# Minibinder design against a Tle1-like phospholipase effector

The target was a T6SS phospholipase effector Tle1-like catalytic domain-containing protein from Rhodobacterales.

Target sequence: MTRDNDTEGLWGKLVARLKSTLRFPRRTELPPPPLREPKSHIVIIDGTQSRLHEGEETNAGLLYKLLQETHDPRRSTLWYHPGIQGHGFRNWVTIASGWGINQLIFDGYAQLAAQYQPGDRIYLFGYSRGAYAVRSIAGMIGRVGLVRQTNVTKANLRFAFRLYESQSTAQARAAFKSIHCHGDTPIEMIGVWDTVKALGIQYPLLTYLAPMATEFHNTSIGGSVKAGYHALALDEDRRAYAPVMWDTEDGWSGHLEQVWFRGAHGDVGGHVFRYPSARPLANIPLVWMCDKAEDHGLTLPEGWKSRFPTDRNAPAMGAKAGIGKFFLLRAPRVLGQKPGEAMHISTGSSRPLSTYSEAATASGV

Starting binder, 81 residues: MSSVSSSLLDSIASDLREYVRSNDESALRRAFERSVDFSDDDMDDLLEYVVDNFGDSSDFEDMMRALIFVYNLREEYRELR

The predicted pose of the binder on its target:
């Protein structure tokens, strides 16, 4: 430490900064919000560089637009993030570093913390890296808790995120939860299209140069999550796009489906605007997920399904379209290794999942 | 893991409790000054020390709020430097 006068000036400056953004550490709580009818909170995080322009939507973007048509702010909150955006060199640094994904996780968690009251329902949807982000939000709620609305401060949110990404003990997390968080925070469903890790999707060589700084606790589903639905791309073979599949926590009693669909990553996620002939194939995992959303109590517009004609025989965009052809490291995905796996009937395959996993093991391990 | 002694952790926890009981800002400032250069692992050890040794105290919740504030002062300091 420096001299007392220097320390006095620094101390005063730091306290002033915190008073402008954080509550001073006293035993004070904001008054509880007025009682209201339960709401549904819907968080959707799309894949990198997703757009909502007509004809350019991903499946996550289309679900968002359907929910917008029926949105009633008295009954729900609806939050959509288009994923990491940008072009040029600055975008490359952001994508390669992985620090953009941490901000997505933090912002989605903060949005829920600011709005959630006991009895509300939480719905999480994501595509690709956005799928990884919403699964991490669920992991943070499960491991740390969800900060109560009366305790939502930058200090508490930042500390909750620190506890999530650190080597904190369960006892320390439980102490934070008991003081600052809701006692029980059920998640009604998590619906994701083709989850991949945060880095390396768009540029073949950058995948190896910029690993994620933090491994998040999002590979298992459990705790207060009631259901998980994962739409997976059967025909994706780029090793940089290896899927992040779910395992289940011991003793978890929820529902899990991890379902394989024909097509590559973009076909399943519906990111096919340069290949519009693939839209009817991409609509299959879209319609599947929207049915799950309705089964879990979300309201979609009358007749919505007729707007998304499906065709199992439509051409796929595939793993080699555009810059995809420059991904040199390839291996078939391994099937039949995780809980809740199934082949969607639209694939037309009658073969057991074990048949596919044996072929992948023989060819490339 | 942590390189800090349990006696240092106890001194910081005692500063936090003194602040909680007396509302003396100088105690909070000492807790900050003693922990400002802690690694992330050292901060985890401080958190665990407070939980393990003060978890049954009537001061515990307020000590946790004070600890969170000290952590955020450390983060603001690191942003200025």
């Amino acid at each position: 430490m420096t001299r007392d006068n220097d320390t006095e000036g620094l101390w005063g400056k730091l306290v002033a900064r915190l008073k402008s953004t954080l509550r001073f550490p006293r035993r004070t709580e904001l008054p509880p919000p007025p009682l209201r009818e339960p709401k549904s909170h819907i968080v959707i995080i799309d894949g990198t560089q997703s757009r909502l322009h007509e004809g350019e939507e991903t499946n996550a973007g289309l679900l968002y637009k359907l929910l917008q048509e029926t949105h009633d702010p008295r009954r729900s909150t609806l939050w959509y993030h288009p994923g990491i955006q940008g072009h040029g060199f600055r975008n490359w640094v952001t994508i390669a570093s992985g620090w953009g994904i941490n901000q997505l996780i933090f912002d989605g968690y903060a949005q829920l913390a600011a709005q959630y009251q006991p009895g509300d329902r939480i719905y999480l949807f994501g595509y690709s890296r956005g799928a990884y982000a919403v699964r991490s939000i669920a992991g943070m709620i499960g491991r740390v808790g969800l900060v109560r609305q009366t305790n939502v401060t930058k200090a508490n949110l930042r500390f909750a995120f620190r506890l999530y990404e650190s080597q904190s003990t369960a006892q320390a997390r439980a102490a934070f939860k008991s003081i600052h968080c809701h006692g029980d925070t059920p998640i009604e469903m998590i619906g994701v299209w083709d989850t991949v890790k945060a880095l390396g999707i768009q540029y073949p060589l950058l995948t190896y140069l910029a690993p994620m700084a933090t491994e998040f606790h999002n590979t298992s589903i459990g705790g207060s999550v009631k259901a998980g639905y994962h739409a997976l791309a059967l025909d994706e073979d780029r090793r940089a796009y290896a899927p992040v599949m779910w395992d289940t926590e011991d003793g978890w009693s929820g529902h899990l489906e991890q379902v394989w669909f024909r097509g590559a990553h973009g076909d399943v996620g519906g990111h096919v605007f340069r290949y519009p002939s693939a839209r009817p194939l991409a609509n299959i995992p879209l319609v599947w997920m929207c049915d799950k959303a309705e089964d879990h109590g979300l309201t979609l517009p009358e007749g919505w399904k007729s707007r998304f004609p499906t065709d199992r025989n439509a051409p796929a965009m595939g793993a080699k379209a555009g810059i995809g052809k420059f991904f040199l490291l390839r291996a078939p995905r391994v099937l039949g290794q995780k809980p809740g796996e199934a082949m969607h009937i639209s694939t037309g395959s009658s073969r057991p999942l074990s048949t596919y996993s044996e072929a992948a093991t023989a060819s490339g391990v | 893991m942590s390189s800090v002694s349990s006696s240092l952790l106890d001194s910081i926890a005692s500063d936090l409790r003194e602040y909680v009981r007396s509302n003396d800002e100088s105690a909070l400032r000492r807790a900050f000054e003693r922990s400002v250069d802690f690694s992330d692992d050292d901060m985890d050890d401080l958190l665990e020390y407070v939980v393990d040794n003060f978890g049954d105290s009537s001061d515990f919740e307020d000590m946790m709020r004070a600890l969170i504030f000290v952590y955020n002062l450390r983060e603001e300091y690191r942003e200025l430097r």

The site had two parts: the target's N-terminal helix with the loop after it, and a helical patch running from about A155 to H180. Both offered hydrophobic residues (W11, L14 and L18; F159, F176 and I179) bordered by arginines. The binder's fourth helix spanned the two, supported by its second and third.

All structures and mutation effects here were computed, not measured. Each variant was compared with its parent, the best design up to that point.

## 1. I68H/F69I/E76L

All three positions lay in binder helix 4. I68 packed against target A155, F159, F176 and H180, and F69 against L18, F24 and P25. E76 touched target L18 and formed salt bridges with R17 and R158.

Predicted affinity decreased sharply, and the starting design remained the parent. No reliable binding pose emerged. Disturbing both hydrophobic patches while removing two salt bridges may have been too much, but the individual effects could not be separated.

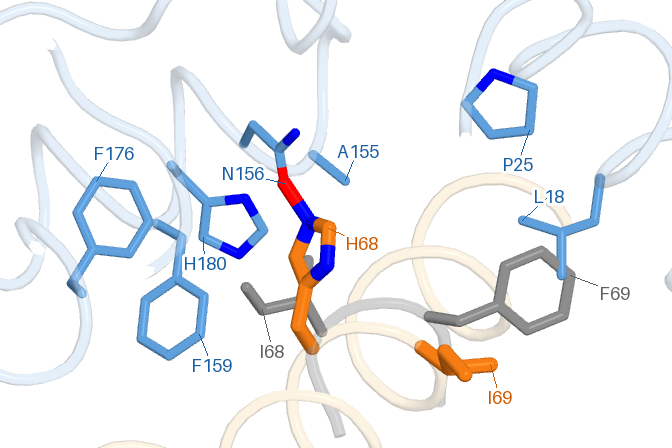
I68H and F69I near target L18, P25, F159 and H180, with old side chains in gray, new ones in orange and target residues in blue. In every panel, a dashed line is a polar contact in that particular model; some don't hold up in repeat predictions, and the text doesn't count them.

## 2. E76W

This variant changed only E76, the binder glutamate paired with target R17 and R158.

The mutation was predicted to be strongly deleterious and was dropped. The complex could not be modelled with confidence. In this background, the indole apparently failed to compensate for the lost charge pairs.

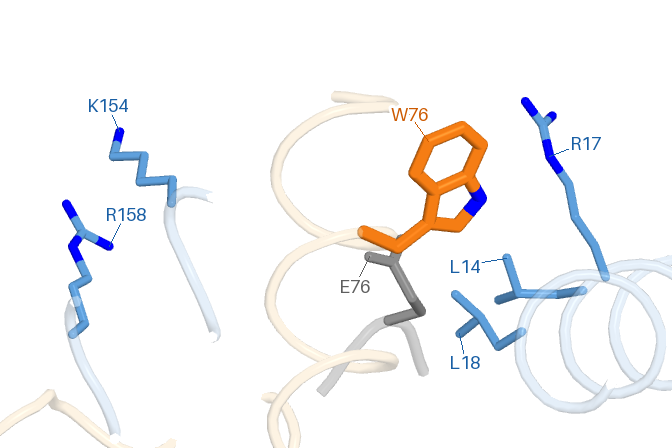
E76W with target R17, L18 and R158.

## 3. E61R/A66G/E76W

Here E76 was replaced along with two other helix 4 residues. E61 had formed a salt bridge with target R27 and packed on I179, while A66 had only grazed P25.

Predicted affinity increased, and the triple mutant became the parent. W76 lay against target R17, L18 and T21. R61 hydrogen-bonded to the side chain and backbone of S178 and kept the I179 contact, although it brought a positive charge near R27. G66 made no consistent contact. Elsewhere, binder E25 gained a salt bridge with target K19, and D40 lost its contacts with R162. Since E76W alone had scored poorly, the tryptophan seemed to depend on one or both accompanying mutations.

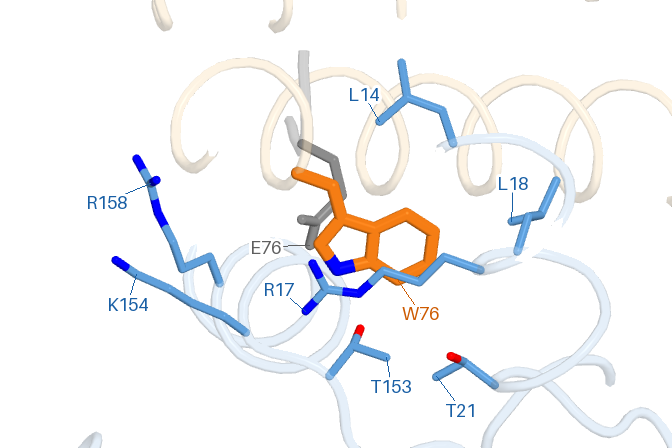
E76W with target R17, L18, T21 and R158.

## 4. R61P/Y77H/E79D

In the parent, binder R61 engaged target S178 and I179, Y77 packed on L10 and L14, and E79 paired with R17.

A large decrease in predicted affinity followed, with no dependable pose, so none of these mutations was kept. Each was a plausible liability: proline disrupts helical hydrogen bonding, histidine offers less hydrophobic surface than tyrosine, and aspartate has a shorter reach than glutamate.

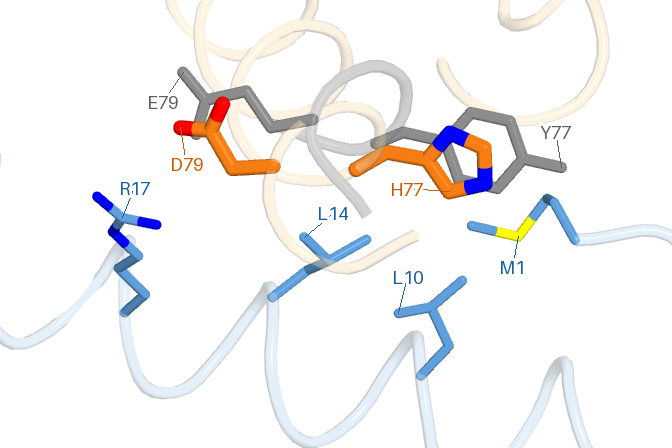
Y77H and E79D with target L10, L14 and R17.

## 5. G66A

This mutation restored the original alanine in binder helix 4, where G66 had no lasting contact with the target.

The added methyl group was predicted to be highly deleterious, and glycine stayed. No confident complex was obtained, and the parent's contacts did not explain the loss. Alanine had been compatible with the starting design, so the need for glycine probably arose with R61 or W76, perhaps through tighter spacing or a shift of the helix.

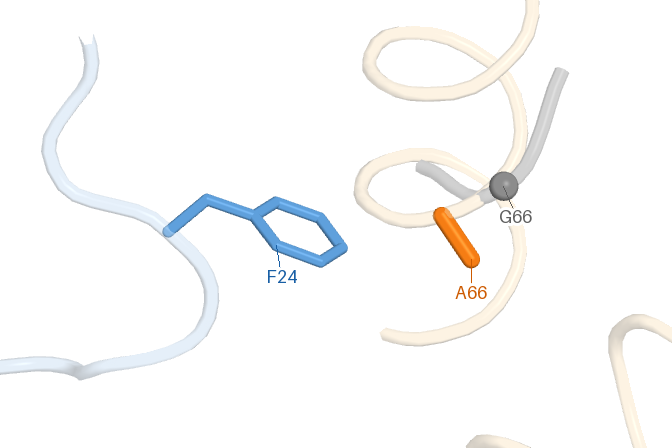
G66A near target F24.

## 6. Y71F

Y71, in binder helix 4, packed against target F159. The mutation removed only its hydroxyl.

Predicted affinity decreased, and tyrosine was retained. F71 still touched F159 and also reached R162, while binder D44 and L67 gained packing, so the contacts did not account for the result. The hydroxyl may have suited the partly polar surroundings near target R162.

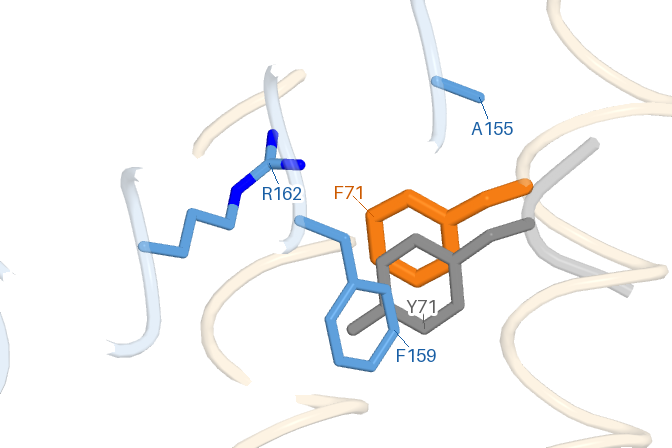
Y71F with target A155, F159 and R162.

## 7. F69N

The ring of binder F69 rested on target L18, L22 and F24, where the N-terminal helix ran into the loop.

Asparagine was predicted to be beneficial and was carried forward. N69 touched only L18, but binder D40 now packed on target R162 and formed a salt bridge with it. A smaller side chain may have let the binder settle differently, which suggested that extensive hydrophobic contact here was dispensable.

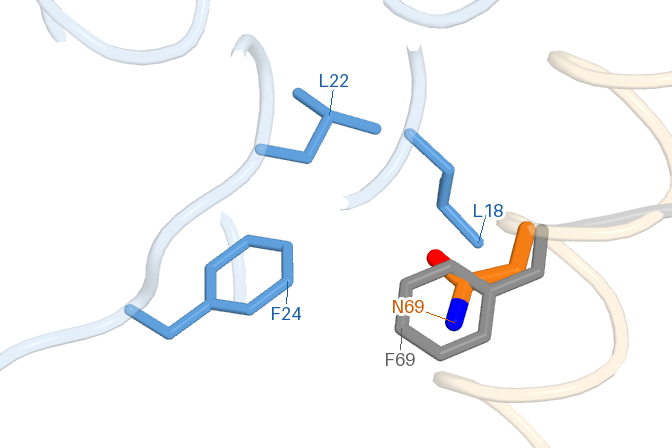
F69N with target L18, L22 and F24.

## 8. I68T

Binder I68 sat in the middle of helix 4, against target F159, F176 and H180.

Predicted affinity increased greatly, making this variant the new parent. T68 kept all three packing partners and added a hydrogen bond to H180. Threonine is β-branched like isoleucine, and its methyl and hydroxyl probably suited a pocket lined by both phenylalanines and a histidine. Binder F60 also gained packing on target A172 and A175, whereas the D40–R162 salt bridge disappeared.

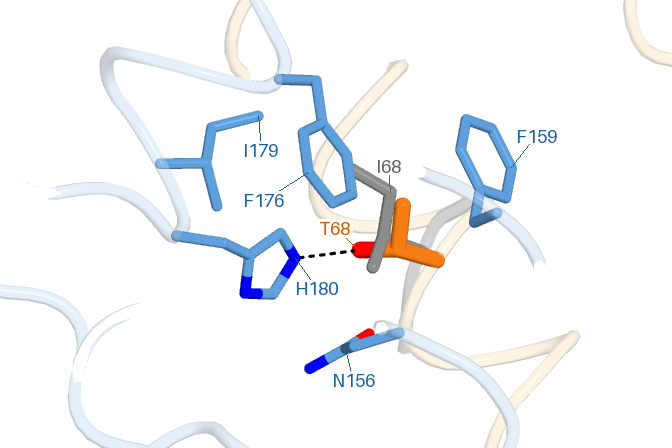
I68T with target F159, F176 and H180.

## 9. W76F

Binder W76 covered R17, L18 and T21 on the target's N-terminal helix.

The smaller aromatic was predicted to be strongly deleterious, so the parent was unchanged. F76 touched the same three residues, leaving no obvious explanation in the contacts, although binder R61 lost its packing on target S178. The broader indole may have covered this surface better or interacted more favorably with the arginine.

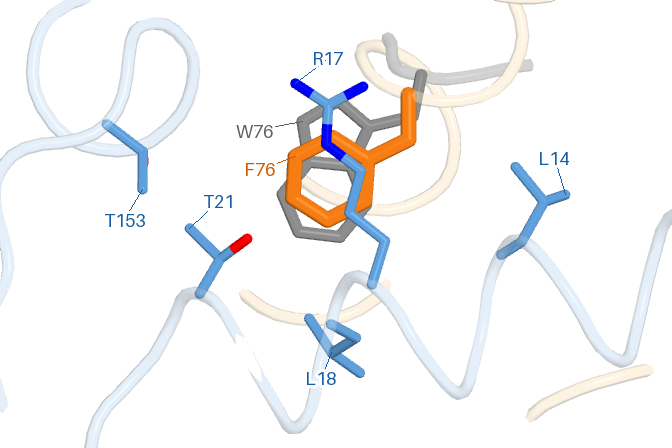
W76F with target R17, L18 and T21.

## 10. L28N

L28, in binder helix 2, made only glancing contact with target W11 and L18.

Predicted affinity fell steeply, and leucine was kept. N28 still brushed W11, and binder R61 lost its packing on target S178. These changes seemed too small for the effect. Leucine may have supported the binder's own helix packing, a role poorly filled by a polar residue with low helix propensity.

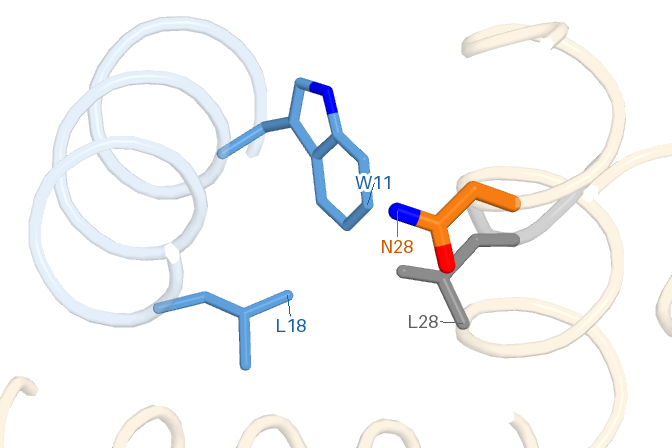
L28N with target W11 and L18.

## 11. E25D

Also in binder helix 2, E25 packed on target V15 and formed a salt bridge with K19.

Shortening it was predicted to be neutral, and the parent kept glutamate. D25 preserved the salt bridge but lost the V15 contact, suggesting that this packing contributed little.

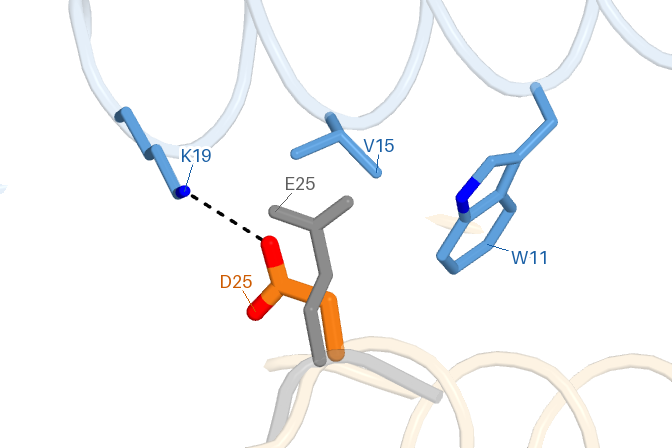
E25D with target V15 and K19.

## 12. Y77Q

Near the end of binder helix 4, Y77 lay across target L10 and L14.

Glutamine brought a large decrease in predicted affinity and was not adopted. The variant had no trustworthy pose. A flexible amide was probably a poor substitute for a ring against two leucines, consistent with the loss in variant 4, which included Y77H.

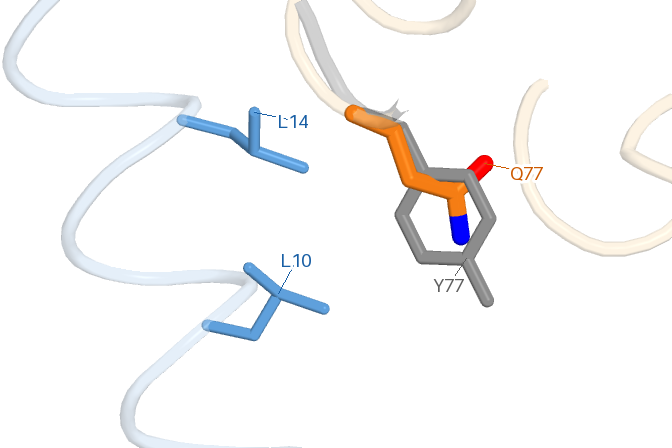
Y77Q laid onto the parent's pose, with target L10 and L14.

## 13. R29I/R65W/Y71I

R29 in binder helix 2 paired with target E8 and packed on W11. In helix 4, R65 touched target F24 and I179, and Y71 touched F159.

Together these mutations were predicted to be severely deleterious, and the parent stood. No pose could be assigned confidently. The lost salt bridge, the bulk of tryptophan and the missing tyrosine ring were all possible causes.

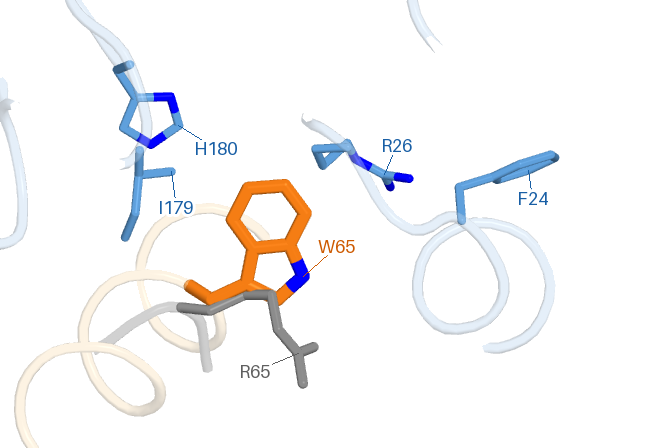
R65W with target F24, R26, I179 and H180.

## Final design and target preferences

The best design was variant 8, carrying E61R/A66G/I68T/F69N/E76W. Its interface was modelled with confidence, and its predicted affinity was far above that of the starting design.

Final sequence: MSSVSSSLLDSIASDLREYVRSNDESALRRAFERSVDFSDDDMDDLLEYVVDNFGDSSDFRDMMRGLTNVYNLREWYRELR

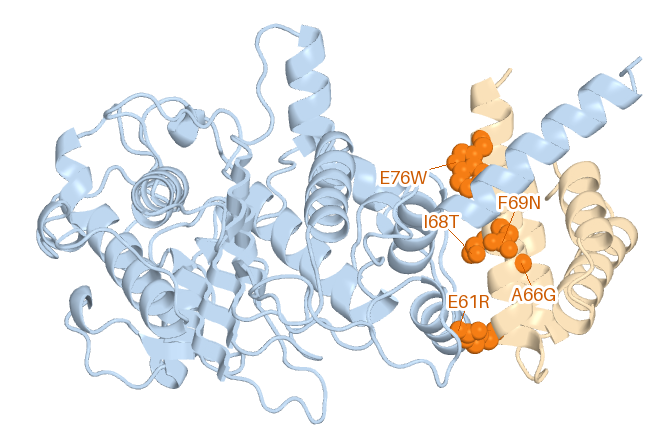
The final complex, with the target in pale blue, the binder in pale orange and side chains that differ from the start as orange spheres.

The predictions favored a binder whose fourth helix bridged both target patches. At the F159/F176/H180 pocket, they favored threonine at binder position 68, able both to pack and to hydrogen-bond, with tyrosine at 71 beside F159. Along the target's N-terminal helix, they favored large aromatics: W76 over R17, L18 and T21, and Y77 over L10 and L14. Nearby, small residues did better, with asparagine preferred to phenylalanine at 69 and glycine to alanine at 66 once R61 and W76 were present.

Either acidic residue served at binder position 25, opposite target K19. Binder R29, R61 and E79 made polar contacts with target E8, S178 and R17, respectively, but were never tested alone. The predictions argued against polar replacements for L28 or Y77, trimming Y71 or W76 to phenylalanine, and introducing W76 without its accompanying mutations.